The target is an alpha/beta superfamily hydrolase from Amycolatopsis methanolica.

Target sequence: MRLTLDGTPIDYQERGDGPPLLLLPGGAGHADIFDGLAAHLADHYRVAAMSSRLVSARQNGDQHPRVYAEDALGLIDALFDEPPAVFGFSAGAITTLDLLARHPERVRLAVVHEPPVAWTKRRG

Starting nanobody, numbered sequentially along the chain: QVQLVESGGGLVQAGGSLRLACIASGRTSDIKAMAWFRQAPGKEREFVAAIILEGGRTYYGESVKGRFTISRDNAKNTVYLQMNRLKPEDTAVYFCAAGSSRRGPINPRRFSDFWGQGTQVTVSS

This is the structural model for those sequences.
Amino acid sequence: MRLTLDGTPIDYQERGDGPPLLLLPGGAGHADIFDGLAAHLADHYRVAAMSSRLVSARQNGDQHPRVYAEDALGLIDALFDEPPAVFGFSAGAITTLDLLARHPERVRLAVVHEPPVAWTKRRG
Amino acid sequence: QVQLVESGGGLVQAGGSLRLACIASGRTSDIKAMAWFRQAPGKEREFVAAIILEGGRTYYGESVKGRFTISRDNAKNTVYLQMNRLKPEDTAVYFCAAGSSRRGPINPRRFSDFWGQGTQVTVSS
């Protein structure tokens, strides 16, 4: 599935019914890394797995975490009528932390897994 | 207490353009988002475009990306849909919708508190 947010195409997969849950991928940006996890969670949750703009917009190199967080926020608002739980892996963990810092009211619960150390040190 | 009135529909040849307008009246201060949906005969309503009034974030469905543009008047009560490079498959009744929440503007079952009556767009080949 694809939705254009402020001129940027964003790919996502959605499955299941229940409380909303958003999955944010690592640096490669592909949501398909979550296919197994989403299949298990879909029995109890409405799961959206988001691909990053690197995949759908064919952009070179990483963007500032704020850019990915704004994409995630736009998708959350488009898909869900309540704040979701958010799970972020690797680069997606950094995106999740930026989303929490800037918009805590838009996320019900956050889980971060393996944030890269270079993203959390001396950069800023 | 919100009324939505669409205008700008009509018959146009393929490749042509139309501009739809939606004028909101009544208690408009509670509106947080406005959207366009369309319904072809025998099909369910399809999301076309949405705009969040605070901040101006826009959403587009895949079928209209790059051809349609949603915008609002600075006076805040009017939303437009500029439709370019129209195709026969764009033929539908176009509905304006408004919600008191910025959440869920792409889902017609969850989003809209208010709907217009619709305006017909017909694209001939």
């Amino acid at each position: 599935m694809r939705l254009t947010l402020d001129g940027t195409p964003i790919d996502y997969q959605e499955r299941g019914d229940g409380p909303p849950l958003l999955l944010l991928p690592g640096g490669a940006g592909h949501a398909d890394i979550f296919d197994g996890l989403a299949a298990h969670l879909a029995d109890h949750y409405r799961v959206a797995a988001m691909s990053s703009r690197l995949v759908s917009a064919r952009q070179n190199g990483d963007q500032h975490p704020r850019v990915y967080a704004e994409d995630a926020l736009g998708l959350i608002d488009a898909l869900f009528d309540e704040p979701p739980a958010v799970f972020g892996f690797s680069a997606g963990a950094i995106t999740t932390l930026d989303l929490l810092a800037r918009h805590p009211e838009r996320v019900r619960l956050a889980v971060v897994h393996e944030p890269p150390v270079a993203w959390t040190k001396r950069r800023g | 207490q919100v009324q939505l009135v669409e205008s700008g529909g009509g018959l146009v040849q393929a490749g042509g353009s139309l501009r739809l307008a939606c004028i909101a009246s009544g208690r408009t201060s509670d509106i947080k988002a406005m959207a366009w949906f369309r319904q072809a005969p025998g099909k369910e309503r399809e999301f076309v475009a949405a705009i969040i009034l605070e901040g101006g974030r826009t959403y587009y469905g895949e079928s209209v990306k790059g051809r349609f543009t949603i915008s609002r008047d600075n006076a805040k009560n009017t939303v437009y849909l500029q439709m370019n490079r129209l195709k026969p498959e764009d033929t539908a009744v176009y509905f304006c919708a408004a919600g008191s929440s910025r959440r869920g503007p792409i889902n017609p079952r969850r989003f809209s508190d208010f709907w217009g009556q619709g305006t017909q767009v017909t694209v001939s080949s």

All structures and changes in binding described here are computed predictions; none has been measured.

Problem. What does p.Gly104Ala, in the nanobody's CDR3, do to the starting design?

Solution. The variant is more likely to bind, by the model, and becomes the working design. Gly104 makes a backbone hydrogen bond with target Asp77, near the end of a helix. Alanine keeps that bond and also rests against target Asp81 in the following loop. Its methyl group probably adds contact without crowding the backbone.

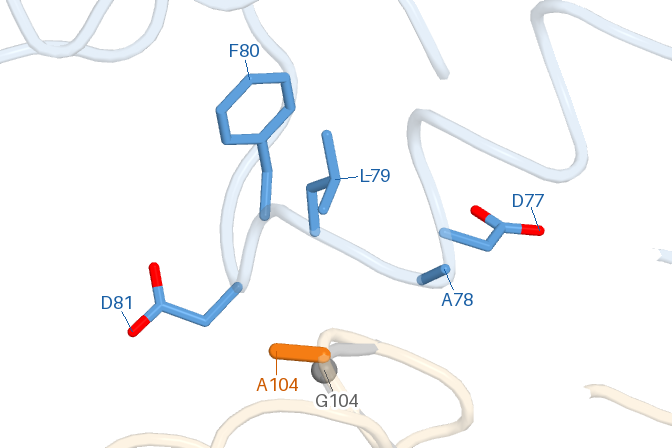
The replacement p.Gly104Ala near target Asp77 and Asp81, with the old side chain gray, the new one orange and target residues blue. Dashes in these pictures mark polar contacts in a single prediction; the text goes by what most predictions agree on, which may be fewer bonds.

Problem. How does the working design respond to p.Arg103Leu, p.Ala104Gly and p.Ile106Val together, all in CDR3?

Solution. The set is expected to reduce affinity and is dropped. Leu103 lies against target Asp77 and Asp81, giving up arginine's contact with target Pro83 and its like-charge approach to target Arg106. Gly104 loses alanine's contact with Asp81, while Val106 still touches target Leu3 and Ala78 but no longer reaches Leu79. Thinner packing is a plausible cause, though no single replacement can be blamed.

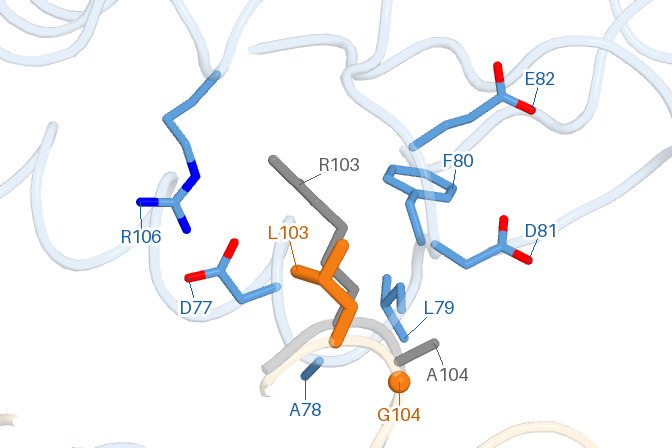
The replacements p.Arg103Leu and p.Ala104Gly beside target Asp77, Asp81 and Arg106.

Problem. What follows from reversing a CDR3 charge with p.Arg103Asp?

Solution. By the model, this variant is far less likely to bind, so Arg103 stays. The arginine lies against target Asp81 and Pro83, close to target Arg106; with aspartate, no reliable complex is predicted. An acid might seem a good partner for Arg106, but repulsion from target Asp77 and Asp81 may matter more.

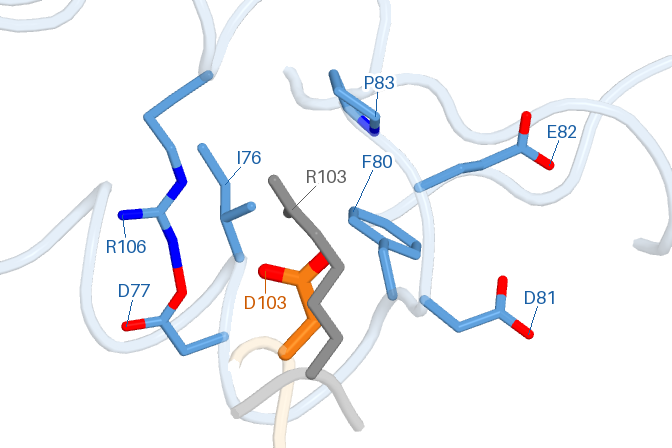
The replacement p.Arg103Asp among target Asp77, Asp81, Pro83 and Arg106.

Problem. And if the same position keeps its charge, with p.Arg103Lys?

Solution. Lysine is expected to reduce affinity and is not kept. It forms a salt bridge with target Asp77 and still touches Asp81, but loses the Pro83 contact and remains near the positive target Arg106. A new salt bridge is no guarantee of a gain, and these contacts do not fully explain the result.

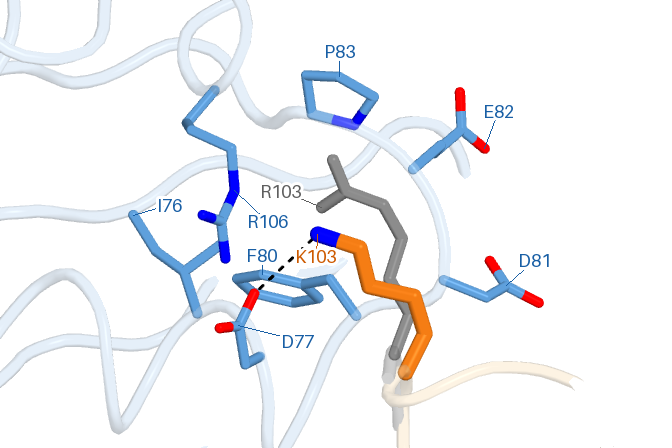
The replacement p.Arg103Lys with target Asp77, Asp81, Pro83 and Arg106.

Problem. What is the effect of p.Gly56Glu and p.Tyr59Thr in CDR2, combined with p.Ile106Phe in CDR3?

Solution. A large reduction in affinity is expected, and the working design stands. In that design, Gly56 grazes target Asp6. Tyr59 covers target Leu3, Leu5, Gly74 and Ala78 and hydrogen-bonds to the Gly74 backbone, while Ile106 sits on target Leu3, Ala78 and Leu79. The variant has no dependable pose. An acid beside Asp6 or the reshaping of this hydrophobic contact could be responsible.

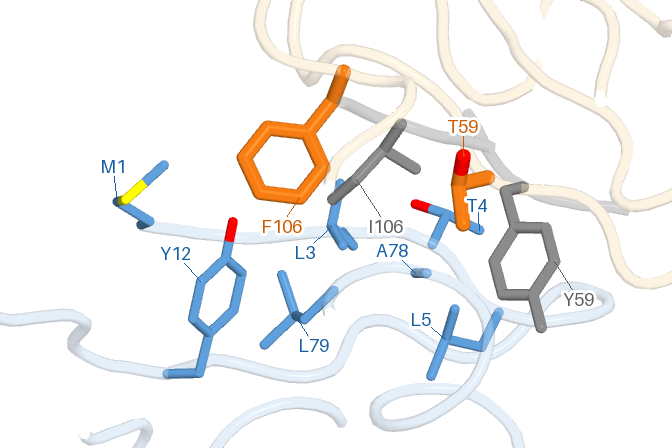
The replacements p.Ile106Phe and p.Tyr59Thr near target Leu3, Leu5, Ala78 and Leu79.

Problem. How does a variant fare with p.Tyr59Leu in CDR2 plus p.Arg103Pro and p.Asn107Tyr in CDR3?

Solution. It is much less likely to bind, by the model, and is set aside. Leucine cannot make tyrosine's hydrogen bond to target Gly74, proline constrains the loop beside target Asp81, and a bulky ring replaces Asn107, which only brushes target Arg46. The model cannot place the variant with confidence, and these possible causes remain entangled.

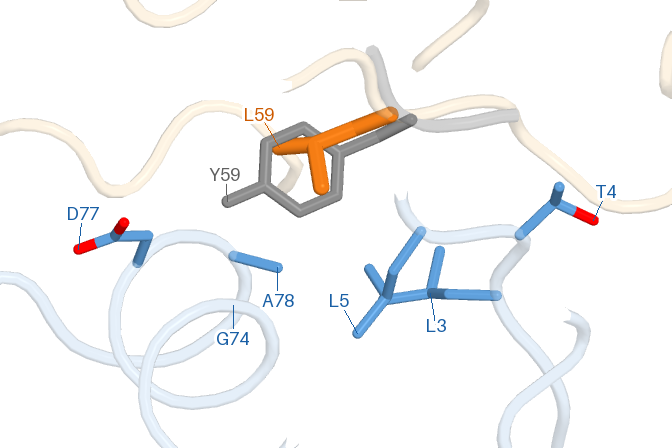
The replacement p.Tyr59Leu facing target Leu3, Leu5, Gly74 and Ala78.

Problem. What comes of the aromatic replacements p.Thr58Trp and p.Tyr59Phe in CDR2 with p.Ile106Phe in CDR3?

Solution. Together they are expected to reduce affinity sharply, and none is retained. Thr58 hydrogen-bonds through its backbone to target Asp6, which tryptophan's bulk might disturb. Phe59 lacks the hydroxyl that reaches target Gly74, and Phe106 may fit poorly on target Leu3, Ala78 and Leu79. With no trustworthy pose, these are only possibilities.

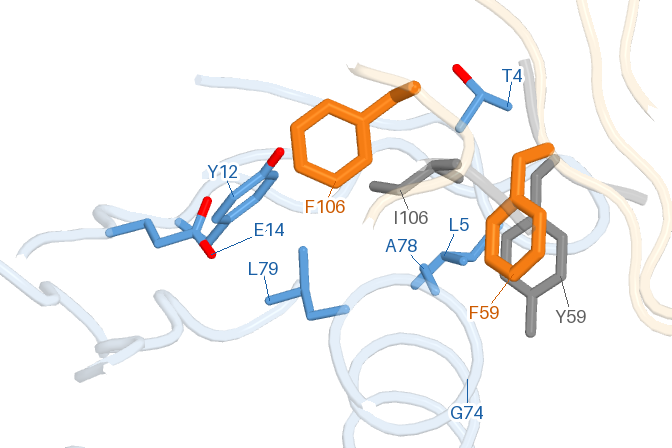
The replacements p.Tyr59Phe and p.Ile106Phe near target Leu5, Gly74, Ala78 and Leu79.

Problem. What does p.Arg103Tyr do on its own in CDR3?

Solution. The model makes this variant less likely to bind, and the working design is unchanged. Tyrosine lies against target Asp77, Asp81 and Arg106, losing arginine's contact with Pro83. It removes the like-charge pairing with Arg106, and the one between nanobody Arg110 and target Arg46 also disappears. Those changes look helpful, so the contacts leave the outcome unexplained.

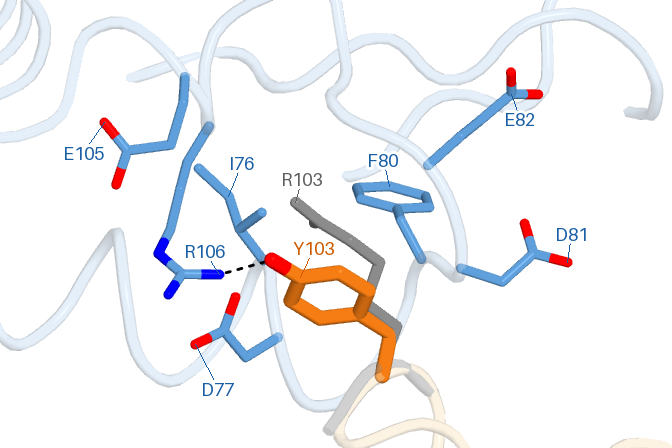
The replacement p.Arg103Tyr beside target Asp77, Asp81 and Arg106.

Problem. How does the CDR3 replacement p.Ile106Thr affect the working design?

Solution. Affinity is expected to fall steeply, so isoleucine stays. Ile106 nestles against target Leu3, Ala78 and Leu79, where a strand meets the helix, whereas the threonine variant yields no convincing complex. Threonine is branched too, but smaller and polar, which suggests that this patch needs a hydrophobic partner of sufficient size.

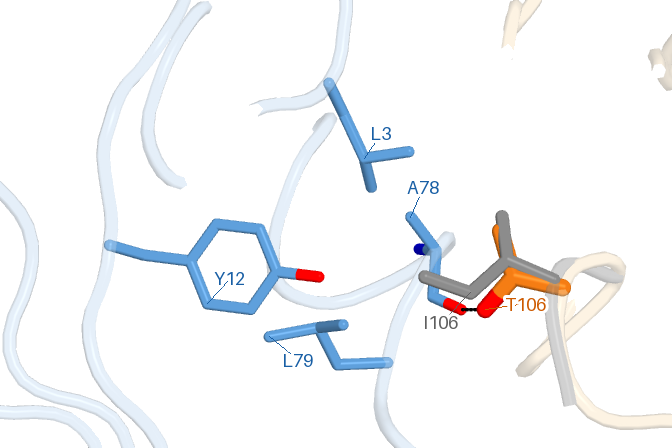
The replacement p.Ile106Thr at target Leu3, Ala78 and Leu79.

Problem. What happens with p.Ala104Lys in CDR3?

Solution. The variant is far less likely to bind, by the model, and is discarded. Ala104 bonds to the backbone of target Asp77 and touches Asp81; with lysine, the pose becomes uncertain. Although those neighbours are acidic, a long chain may be awkward so close to the target backbone, and its charge could approach target Arg46.

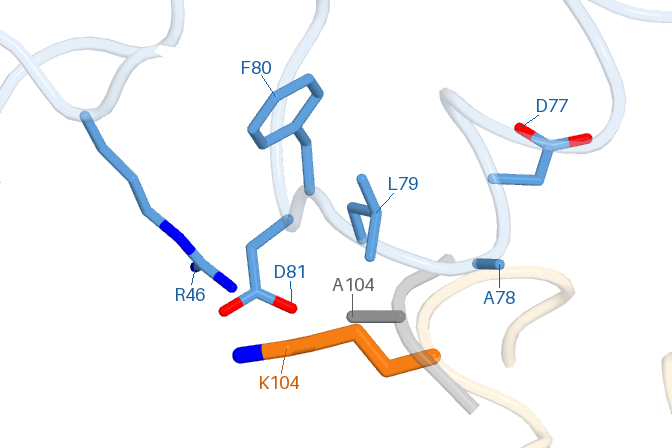
The replacement p.Ala104Lys near target Arg46, Asp77 and Asp81.

Problem. What results from p.Tyr59Ser in CDR2 together with p.Arg103Ser and p.Arg110Glu in CDR3?

Solution. This combination is expected to reduce affinity greatly and is not carried forward. No reliable pose emerges. Serine offers little to the target's Leu3 and Leu5 compared with Tyr59, and Ser103 removes a positive charge beside target Asp81. Glu110 could suit nearby target Arg46, but it replaces a salt bridge to Asp81 with a like charge. Their separate effects are unknown.

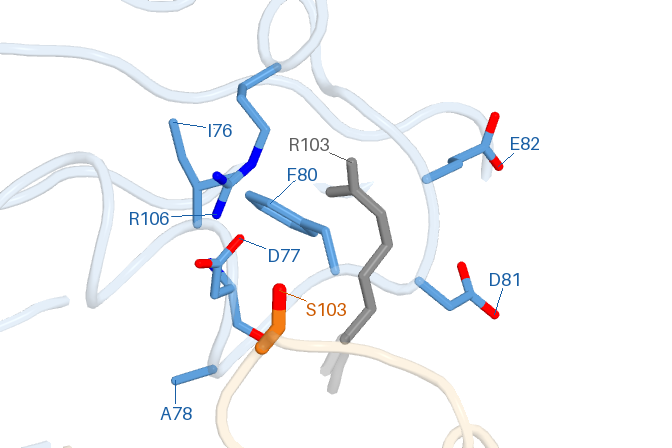
The replacement p.Arg103Ser, overlaid on the earlier design's pose, near target Asp77, Asp81 and Arg106.

Problem. What does p.Pro105Leu do in CDR3?

Solution. It is expected to enhance affinity greatly, and the variant becomes the working design. Pro105 simply rests on target Ala78. Leu105 lies against both Asp77 and Ala78 and makes backbone hydrogen bonds with them. Unlike proline, leucine has a backbone NH to donate, which probably helps the loop meet the free carbonyls at the helix end.

Nanobody Ile106 also gains a backbone bond to Ala78, Arg57 gains a bond to the backbone of target Glu70, and Arg103 no longer sits close to target Arg106. These changes appear to outweigh the loss of contact between Arg57 and target Gly74 and between Tyr59 and target Leu3.

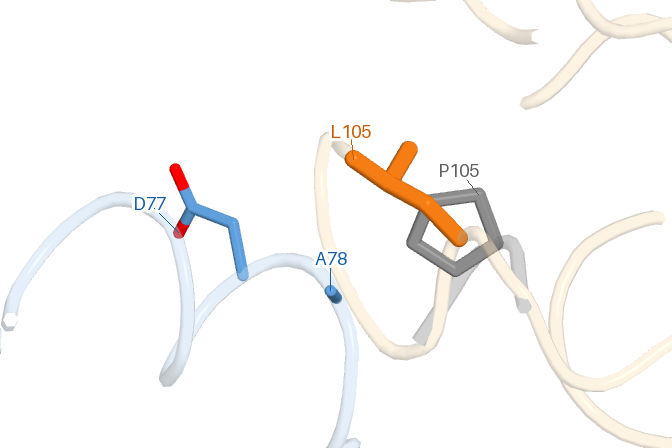
The replacement p.Pro105Leu against target Asp77 and Ala78.

Problem. How does this working design take p.Gly55Ser in CDR2 with p.Arg102Pro and p.Arg103Leu in CDR3?

Solution. Binding becomes much less likely, by the model, and the replacements are dropped. Position 55 has no lasting target contact before or after. Pro102 scarcely reaches target Asp77, with which Arg102 forms a salt bridge, and Leu103 adds contact with Asp77 while still touching Asp81. Nanobody Arg110 also comes near the like-charged target Arg46. The lost salt bridge is a reasonable suspect, but it is not tested alone.

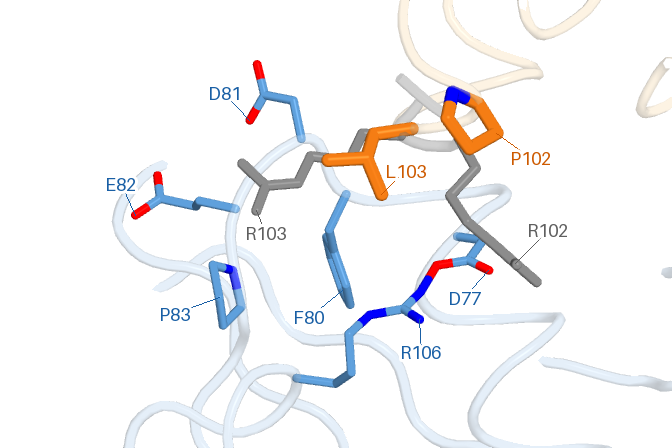
The replacements p.Arg103Leu and p.Arg102Pro near target Asp77, Asp81 and Arg106.

Problem. What is the outcome of p.Gly56Asp in CDR2 with p.Ala104Lys and p.Leu105Ile in CDR3?

Solution. The expected reduction in affinity is large, and the working design holds. Asp56, like glycine, only skims target Asp6. Lys104 keeps alanine's backbone bonds to target Asp77 and Phe80 and adds packing on Leu79 and Phe80, but brings its charge near target Arg46. Ile105 loses the backbone bond to Asp77 and the packing on Ala78.

Nanobody Ile106 also loses its backbone bond to Ala78, and Arg110 its packing on Asp81. A loosened hold on the helix end may outweigh the gains, which include a salt bridge from Arg57 to target Glu70 and a bond from Arg103 to the Asp81 backbone.

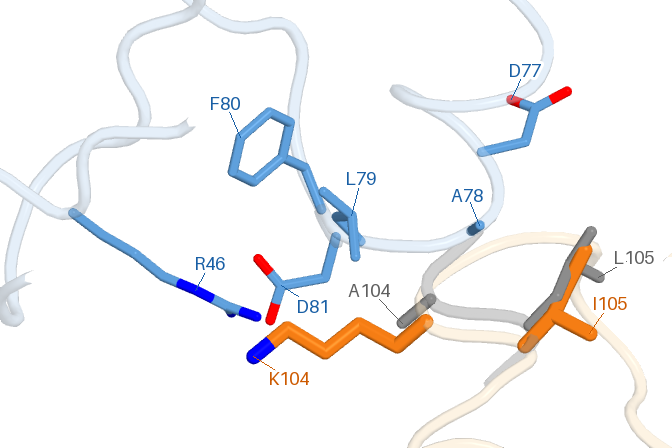
The replacements p.Ala104Lys and p.Leu105Ile with target Arg46 and Asp77 through Asp81.

Problem. What about p.Leu105Arg alone in CDR3?

Solution. By the model, arginine leaves the nanobody far less likely to bind, so leucine remains. Leu105 packs and hydrogen-bonds against target Asp77 and Ala78, while the arginine variant cannot be positioned reliably. Arginine has a backbone NH too, so the side chain seems to matter as well, with a compact hydrophobic one fitting better than a long charged one.

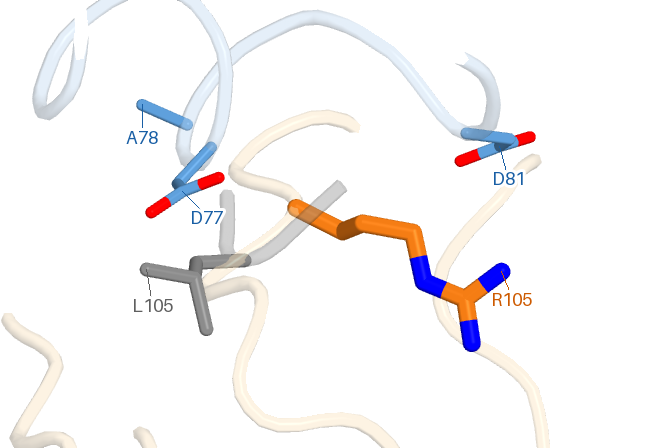
The replacement p.Leu105Arg near target Asp77, Ala78 and Asp81.

Problem. What is the joint effect of p.Tyr59Val in CDR2 and of p.Arg103Gly and p.Ser112Gly in CDR3?

Solution. They are expected to enhance affinity, and all three enter the working design. Val59 gives up tyrosine's contacts with target Gly74 and Ala78, including the hydrogen bond, and sits on the strand residues Leu3 and Leu5. Gly103 only brushes target Asp77, Phe80 and Asp81, where arginine leans on Asp81. Position 112 makes no steady contact in either form.

Nanobody Thr58 loses a hydrogen bond to target Asp6, but Arg57 gains a salt bridge to target Glu70 and packing on Leu73 and Gly74. The smaller valine may make room for Arg57 against the helix, though the credit cannot be assigned to any one replacement.

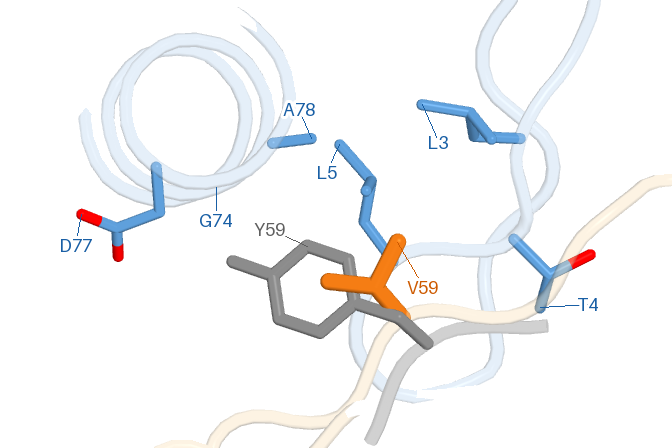
The replacement p.Tyr59Val facing target Leu3, Leu5, Gly74 and Ala78.

Problem. How do p.Gly56Pro and p.Val59Glu in CDR2 perform alongside p.Ala104Met in CDR3?

Solution. The variant is much less likely to bind, by the model, and is not adopted. It has no credible pose. Glutamate would put a charge where Val59 meets target Leu3 and Leu5, proline could distort the loop near target Asp6, and methionine might crowd the spot where Ala104 bonds to target Asp77 and Phe80. Any of these could contribute.

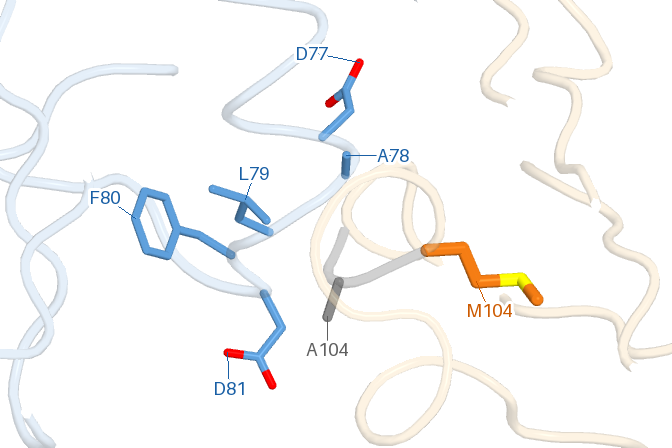
The replacement p.Ala104Met, overlaid on the earlier design's pose, beside target Asp77, Phe80 and Asp81.

Problem. What does p.Arg57Lys do in CDR2?

Solution. It is expected to reduce affinity, and arginine is retained. Arg57 forms salt bridges with target Asp6, Glu70 and Asp77, bonds to the Glu70 backbone, and lies against Asp6, Leu73 and Gly74. Lysine keeps only the Glu70 salt bridge and the packing on Asp6. Nanobody Thr58 also loses a backbone bond to Asp6, and Arg102 its packing on target Arg106. Arginine's broad guanidinium group can probably span these acids in a way that lysine's amine cannot.

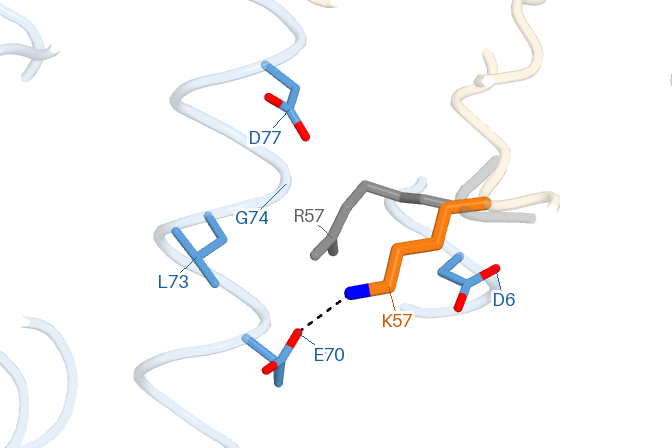
The replacement p.Arg57Lys among target Asp6, Glu70, Leu73, Gly74 and Asp77.

The best design overall carries p.Tyr59Val, p.Arg103Gly, p.Gly104Ala, p.Pro105Leu and p.Ser112Gly. By the model, it is far more likely to bind than the starting nanobody, and its interface is predicted with confidence.

Final sequence: QVQLVESGGGLVQAGGSLRLACIASGRTSDIKAMAWFRQAPGKEREFVAAIILEGGRTVYGESVKGRFTISRDNAKNTVYLQMNRLKPEDTAVYFCAAGSSRGALINPRRFGDFWGQGTQVTVSS

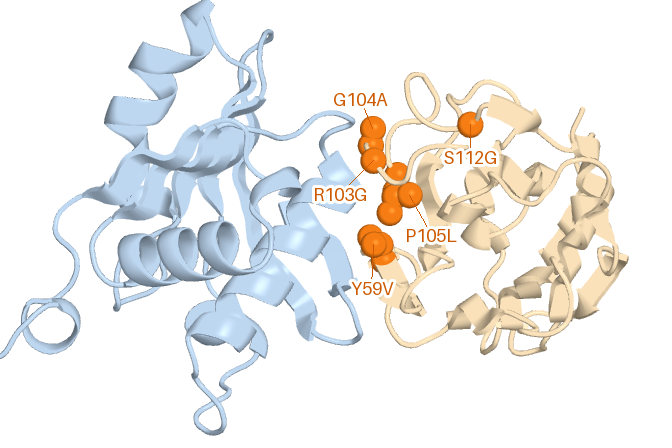
The whole final complex, with the target pale blue, the nanobody pale orange and the side chains that differ from the start as orange spheres.

The predictions favor a binder whose CDR3 backbone hydrogen-bonds to the target's helix end at Asp77, Ala78 and Phe80, with a small alanine at nanobody position 104 and leucine at 105. They favor hydrophobic side chains on the target's Leu3, Leu5, Ala78 and Leu79, supplied by Ile106 and, in the best combination, Val59. Along the target's strand, nanobody Thr58 and Tyr60 add backbone bonds to Asp6 and Thr4.

Around that core, the target's acids are met by arginines. Nanobody Arg57, which does better than lysine, serves Asp6, Glu70 and Asp77. Arg102 pairs with Asp77 and Arg110 with Asp81, although neither is changed in isolation. Position 103 is glycine in the best design, so a positive charge there is not essential.

The predictions argue against aspartate at nanobody position 103, long charged side chains at 104 or 105, proline at 105 and polar threonine at 106. Even on this acidic surface, they favor a positive charge only where the side chain fits.